User: The target is 1-acyl-sn-glycerol-3-phosphate acyltransferase from Sinobaca.

Target sequence: MQEASKSSVLDFLFYYYNRRLLKKHFYQLLYREAETVPSGPVLFYANHSNWWDGLVLHYINRAHFKKNAFAMIDEEGLRQFPFFRRLGAFSIDRSSGRHMLRSLQYAKDKLQGNNAVWIFPQGKEEHLEKRPLAFSSGIARIISGNEQIPIIPVSLYYSYFHKQTPYLFIETGKPFYLDSGTSGSSYPEITAHLEHRLTSQLDRLAADVVEEKQLESFVSLLKGKSTVSESFQKIFGRSRQ

Starting minibinder: MRRRRRRRSRRERRRLRIMLRALLRFLRFEGIPPGTIRLVERYFRENADVDDDLYDFLDFFVRFNPDFLDDDR

In silico complex, binder last:
């Protein structure tokens, strides 16, 4: 297991690098929240469909949430880019029960301090439209014993609409708490509940985007370079979406 | 923490210097204050020869931002 070894210098540098990279490749990053993210420790969990997901979450955390964030990523992925440990990444190897339990305990321990922990419970990238999301049960183990820590589902939905570069729609759901004592709830039942919450949230977000409903509720976190081109077309073109 | 320390080859040190120049050029383009840029440069010069994470960050940076490479500085 690889533990995080955060560096404020690398986090600073990566934020500016990442911001420039995102501006080059996205039309906009749009953000909506059901409720303000609480101060203090938080467990965030998100769907995982895209190479950009981790980079986007690093960006939004530094730009908006400002948490001392730790992110669980696959062991193989962290071996390819070991410096992500300096940004708060730590590894999990789901093929090794002992190492997996160490990683789950590490995440659990981080939540005892004033930290945020980011989890992709799918464990790997899956197509954005694939259902079920198919969560692994490790997230239930992390939150057991952390019942007073808010849990926030985060949905990530990529769509081009009619642009040269994509929008990314980011939504944080309402914070919720695991019931004390886990009365009648097994790890599989807890996992199914978390999966259902995010699936419903993601499907509602996707439907809003497809039907162009309630889009005014989003704020822009980042405008890409193509937005300048769109402004030029607005001056000389017919319409925009 | 670094898992091991070792000396970089002459080729790797040359590549490190090239990549660091690209990073510093990027920081100037982003409007980062010169004093902060000098601190970043010092940090890398003092640590990147033995810290593989700093080398790997620079490699990651230039791979996705080749426009900031310069050919002689």

Expert: All structures and binding effects discussed here are computed by a model rather than measured.

User: Binder I32 packs against target F12 and Y16, D53 forms salt bridges with target R85 and R86, and F64 touches target Y17 and W51. Is binding enhanced by I32->A, D53->L and F64->Y?

Expert: No, predicted binding is essentially unaltered, so the starting design remains the baseline. A32 keeps only target Y16, L53 trades its salt bridges for target P82, and Y64 has no stable contact. New contacts, such as binder L27 with target Y16, may compensate.

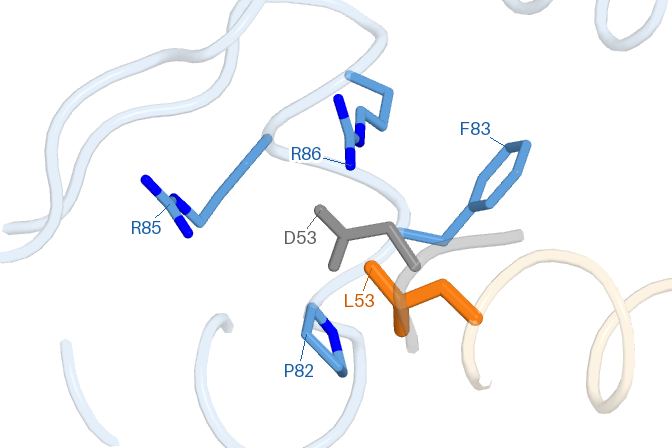
D53->L beside target P82, F83, R85 and R86, with the old side chain gray, the new orange and the target blue. These views use one predicted model apiece and draw its polar contacts as dashes; the discussion ignores those that don't recur across predictions.

User: Binder M1 has no lasting contact, I32 meets target F12 and Y16, and D56 grazes target P82 and F83. Would M1->S, I32->Y and D56->N be a step backward?

Expert: Yes, predicted binding worsens sharply. No reliable pose emerges, so contacts cannot explain it. Tyrosine may be too bulky at 32.

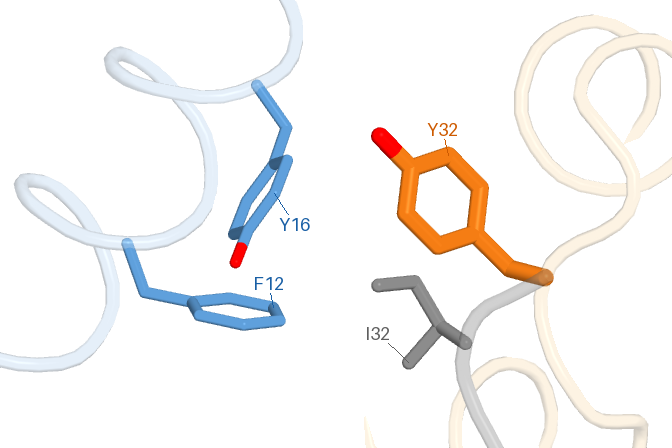
I32->Y with target F12 and Y16.

User: Binder F26 lies against target Y16, Y17 and R20, while L27 and F44 touch target L13. How do F26->V, L27->Y and F44->M look?

Expert: Poor; modelled binding deteriorates. Y27 adds a hydrogen bond to target L13's backbone, but V26 retains only target R20, and M44 hardly reaches L13. Lost aromatic packing probably outweighs the gain.

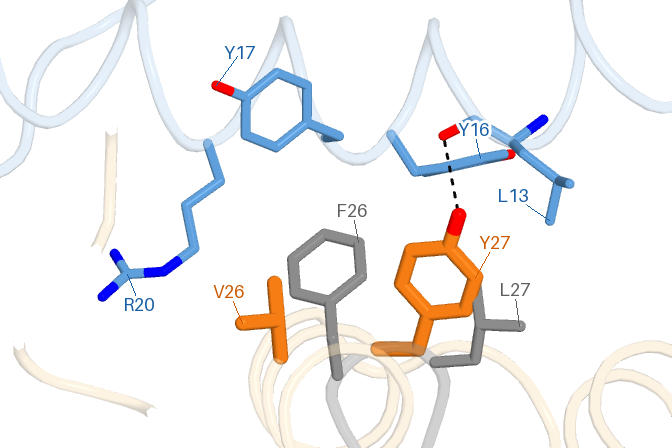
L27->Y and F26->V with target L13, Y16, Y17 and R20.

User: Binder I32 and T36 share target F12. Do I32->M and T36->Y enhance binding?

Expert: No, predicted binding is greatly diminished. M32 still contacts target F12 and Y16, while Y36 loses F12. This corner may not accommodate longer side chains, though the contacts hardly explain so large a drop.

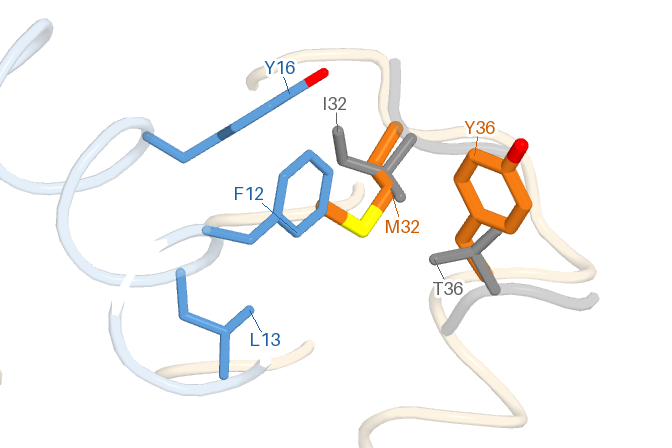
I32->M and T36->Y with target F12, L13 and Y16.

User: Binder D53 pairs with target R85 and R86, and F61 rests on target Y17. Would D53->E and F61->W set the binder back?

Expert: Yes, computed binding worsens. Both keep those partners, but binder F29 loses its packing on target R20, and E30 its salt bridge there. The larger side chains may disturb the fit.

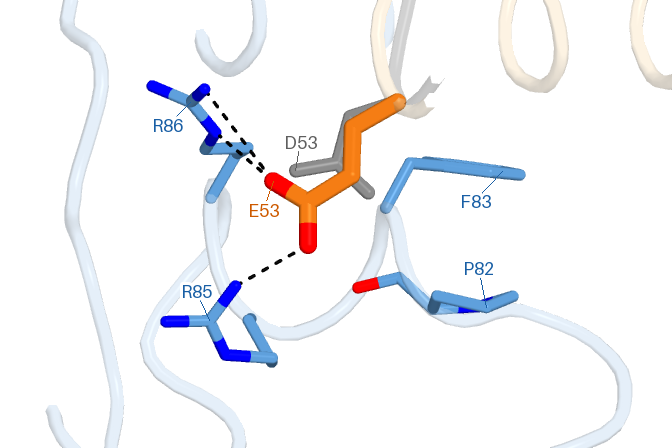
D53->E with target P82, F83, R85 and R86.

User: Binder E30 forms salt bridges with target R19 and R20. How does E30->Q look alongside F61->W, at the contact with target Y17?

Expert: Poor; predicted binding declines. Neutral Q30 only brushes the arginines. W61 keeps target Y17, but binder F26 and N65 lose it. Both the missing charge and the bigger ring could contribute.

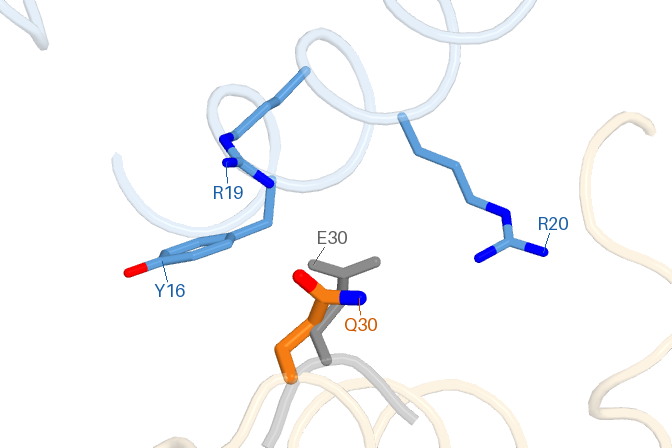
E30->Q with target Y16, R19 and R20.

User: Binder F57 sits among target L10, L13, F14 and F83, and F61 meets target Y17. Is binding enhanced by F57->L and F61->R?

Expert: No, it is predicted to weaken. L57 gives up target L10 and F14, while R61 still touches Y17. Leucine probably underfills this hydrophobic patch, and arginine may suit an already positive surface poorly.

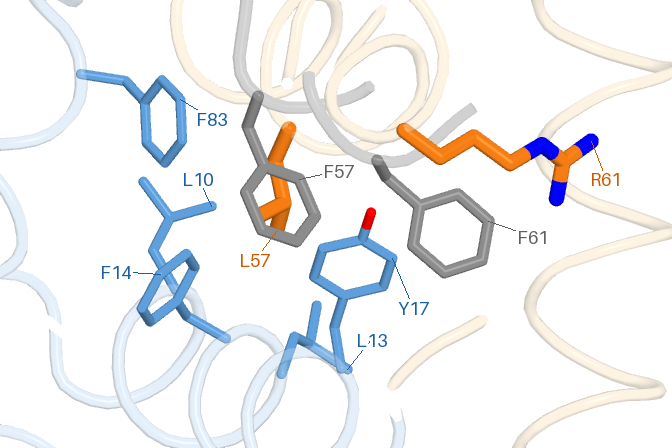
F57->L and F61->R with target L10, L13, F14, Y17 and F83.

User: Binder M1 makes no stable contact, L23 skims target L13, and F44 packs against it. Would M1->L, L23->M and F44->H be a step backward?

Expert: Yes, a large one in the prediction. L1 stays free, M23 and H44 only graze target L13, and binder E30 loses its salt bridge to target R20. Polar histidine is plausibly a poor partner for leucine.

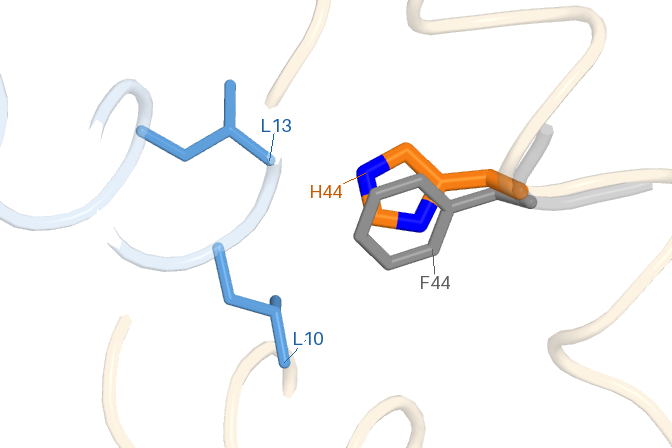
F44->H with target L10 and L13.

User: Binder D56 lightly touches target P82 and F83, and N65 lies against target Y17. How do D56->N and N65->V look?

Expert: Promising: predicted binding improves, and this becomes the baseline. N56 has no lasting contact, V65 keeps target Y17, and binder F29 leaves target R20. These contacts don't explain the gain. D56->N also appeared with M1->S and I32->Y, so those two look likelier causes of that earlier loss.

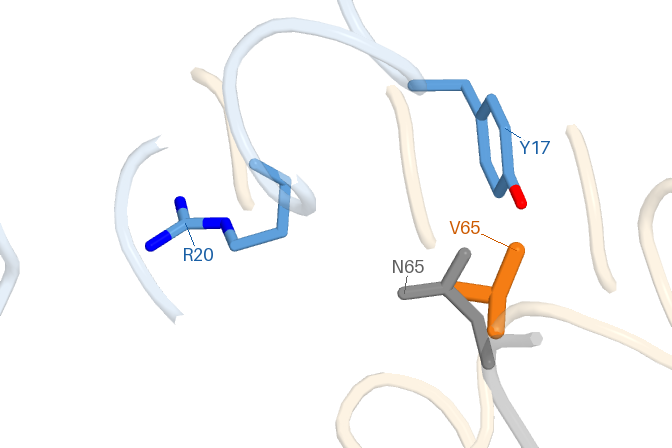
N65->V with target Y17 and R20.

User: Binder I32 contacts target F12 and Y16, and F44 covers target L13. Does combining I32->A and F44->H enhance binding?

Expert: No, modelled binding is greatly diminished. A32 keeps only target Y16, H44 detaches, and the pose shifts, costing binder V40 and Y43 their contacts with target L13 and V9. Since I32->A was tolerated in another combination, F44->H is the stronger suspect.

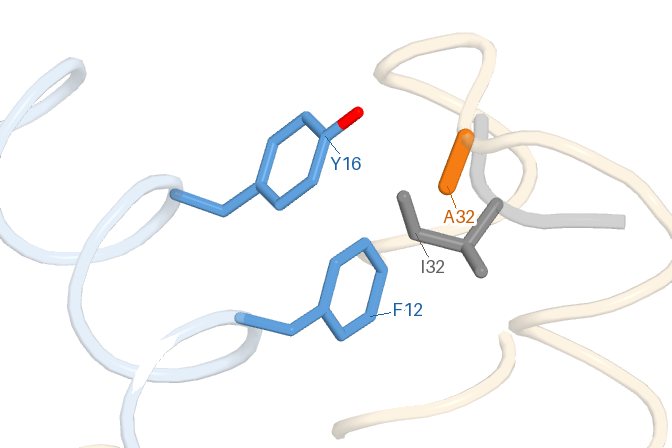
I32->A with target F12 and Y16.

User: In the baseline, binder F29 has no stable contact, while F64 and V65 pack against target Y17. Would F29->E, F64->H and V65->S be a step backward?

Expert: No, a predicted step forward, and the new baseline. H64 makes a backbone hydrogen bond with target Y17, and S65 only brushes it. E29 grazes target R20, which binder F68 now packs against. Polar residues may suit this rim, with E29 complementing the arginine's charge, but no change is isolated.

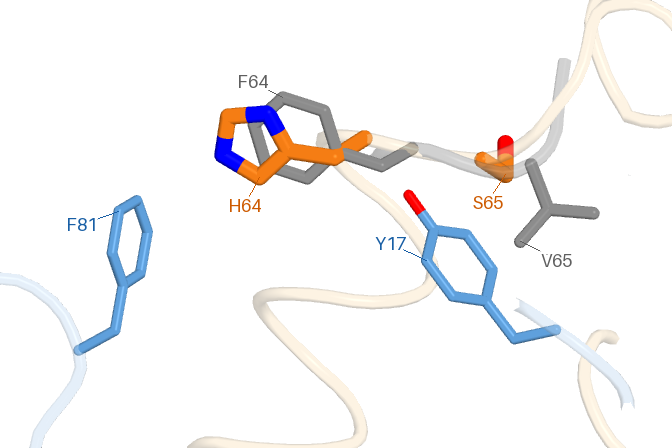
F64->H and V65->S with target Y17 and F81.

User: Binder E29 grazes target R20, F44 meets target L13, and D51 pairs with target R86. How do E29->F, F44->M and D51->S look?

Expert: Very poor; computed binding deteriorates sharply. F29 still only skims target R20, M44 loosens its hold on L13, and S51 loses the salt bridge. Removing two acids near arginines may compound the weaker packing.

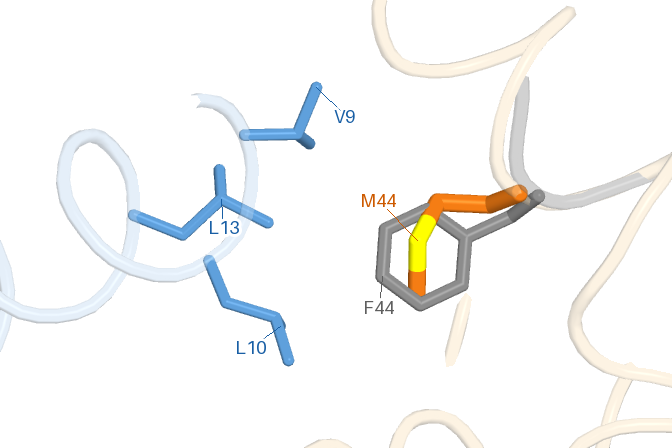
F44->M with target V9, L10 and L13.

User: Binder V50, D59 and R63 have no lasting target contacts in the baseline. Is binding enhanced by V50->T, D59->M and R63->Q?

Expert: No, predicted binding is essentially unaltered, and the baseline stays. None of the replacements engages the target either, which probably explains the tolerance.

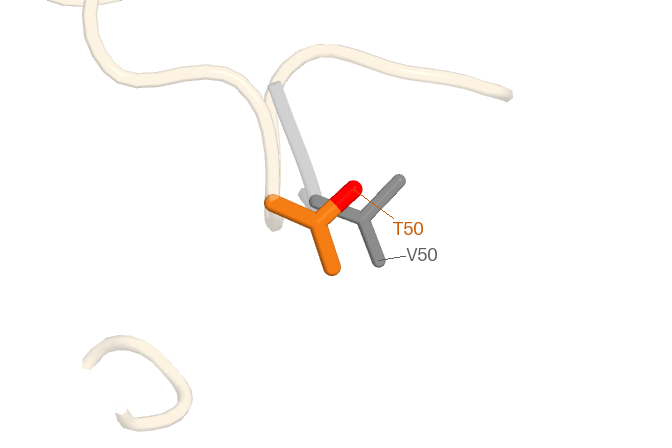
V50->T, with no target residue close enough to draw.

User: Binder L23 touches target L13, E30 pairs with target R19 and R20, and F61 meets target Y17. Would L23->F, E30->V and F61->Y set the binder back?

Expert: Yes, predicted binding worsens. F23 and Y61 keep their partners, but V30 cannot form salt bridges, and binder I32 loses target F12. As with glutamine, the missing charge at 30 is a plausible cause, though both designs also alter F61.

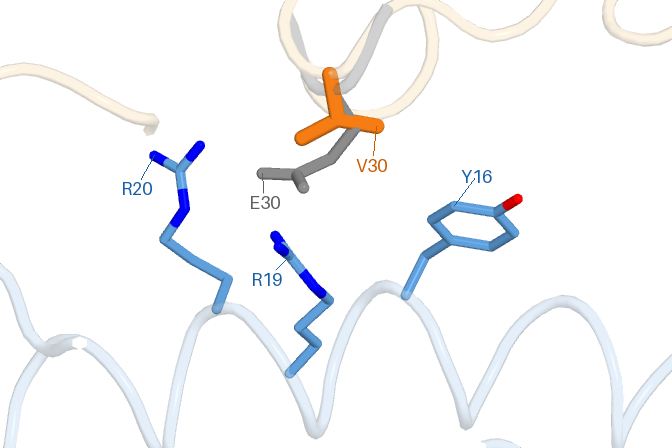
E30->V with target Y16, R19 and R20.

User: Binder D53 now packs against target F83 and pairs with R86, while D67 pairs with target K24. How do D53->E and D67->E look?

Expert: Poor; modelled binding deteriorates. E67 keeps target K24, and E53 adds a salt bridge to target R85 but leaves F83. Binder D51 also loses target R86, and L23 loses target L13. The longer acids may preserve charge at the expense of fit.

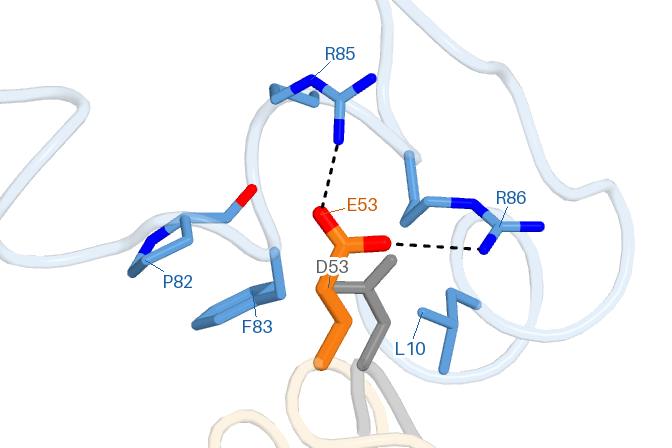
D53->E with target L10, P82, F83, R85 and R86.

User: Which design is best overall, and what does this target want?

Expert: The best predicted design carries F29->E, D56->N, F64->H and N65->S relative to the start.

Final sequence: MRRRRRRRSRRERRRLRIMLRALLRFLREEGIPPGTIRLVERYFRENADVDDDLYNFLDFFVRHSPDFLDDDR

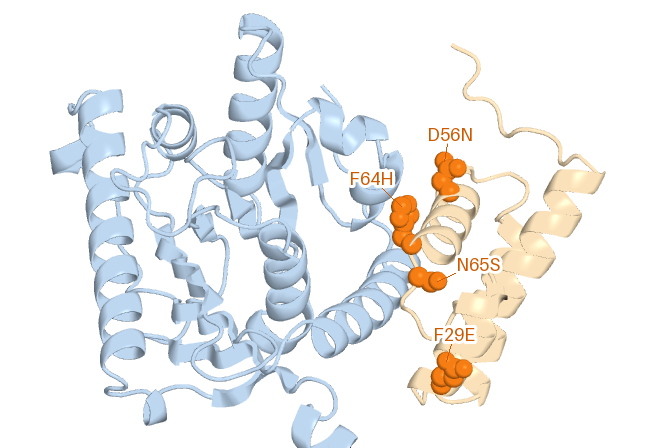
The final complex, with the target pale blue, the binder pale orange and side chains that differ from the start as orange spheres.

The predictions favor a hydrophobic center built on binder phenylalanines: F44 on target L13, F57 among target L10, L13, F14 and F83, and F26, F60 and F61 around target Y17. Compact binder residues such as I32 and T36 suit target F12.

Around that center, they favor acids facing positive charges: binder E30 at target R19 and R20, D51 and D53 at target R86, and D67 at target K24. Polar residues fit at binder 29, 64 and 65, while 50, 59 and 63 appear tolerant.

They argue against replacing binder F44 or F61, shrinking F26 or F57, adding bulk at 32 and 36, neutralizing E30, or lengthening D53 to glutamate. Every design combines several changes, so each preference is an inference.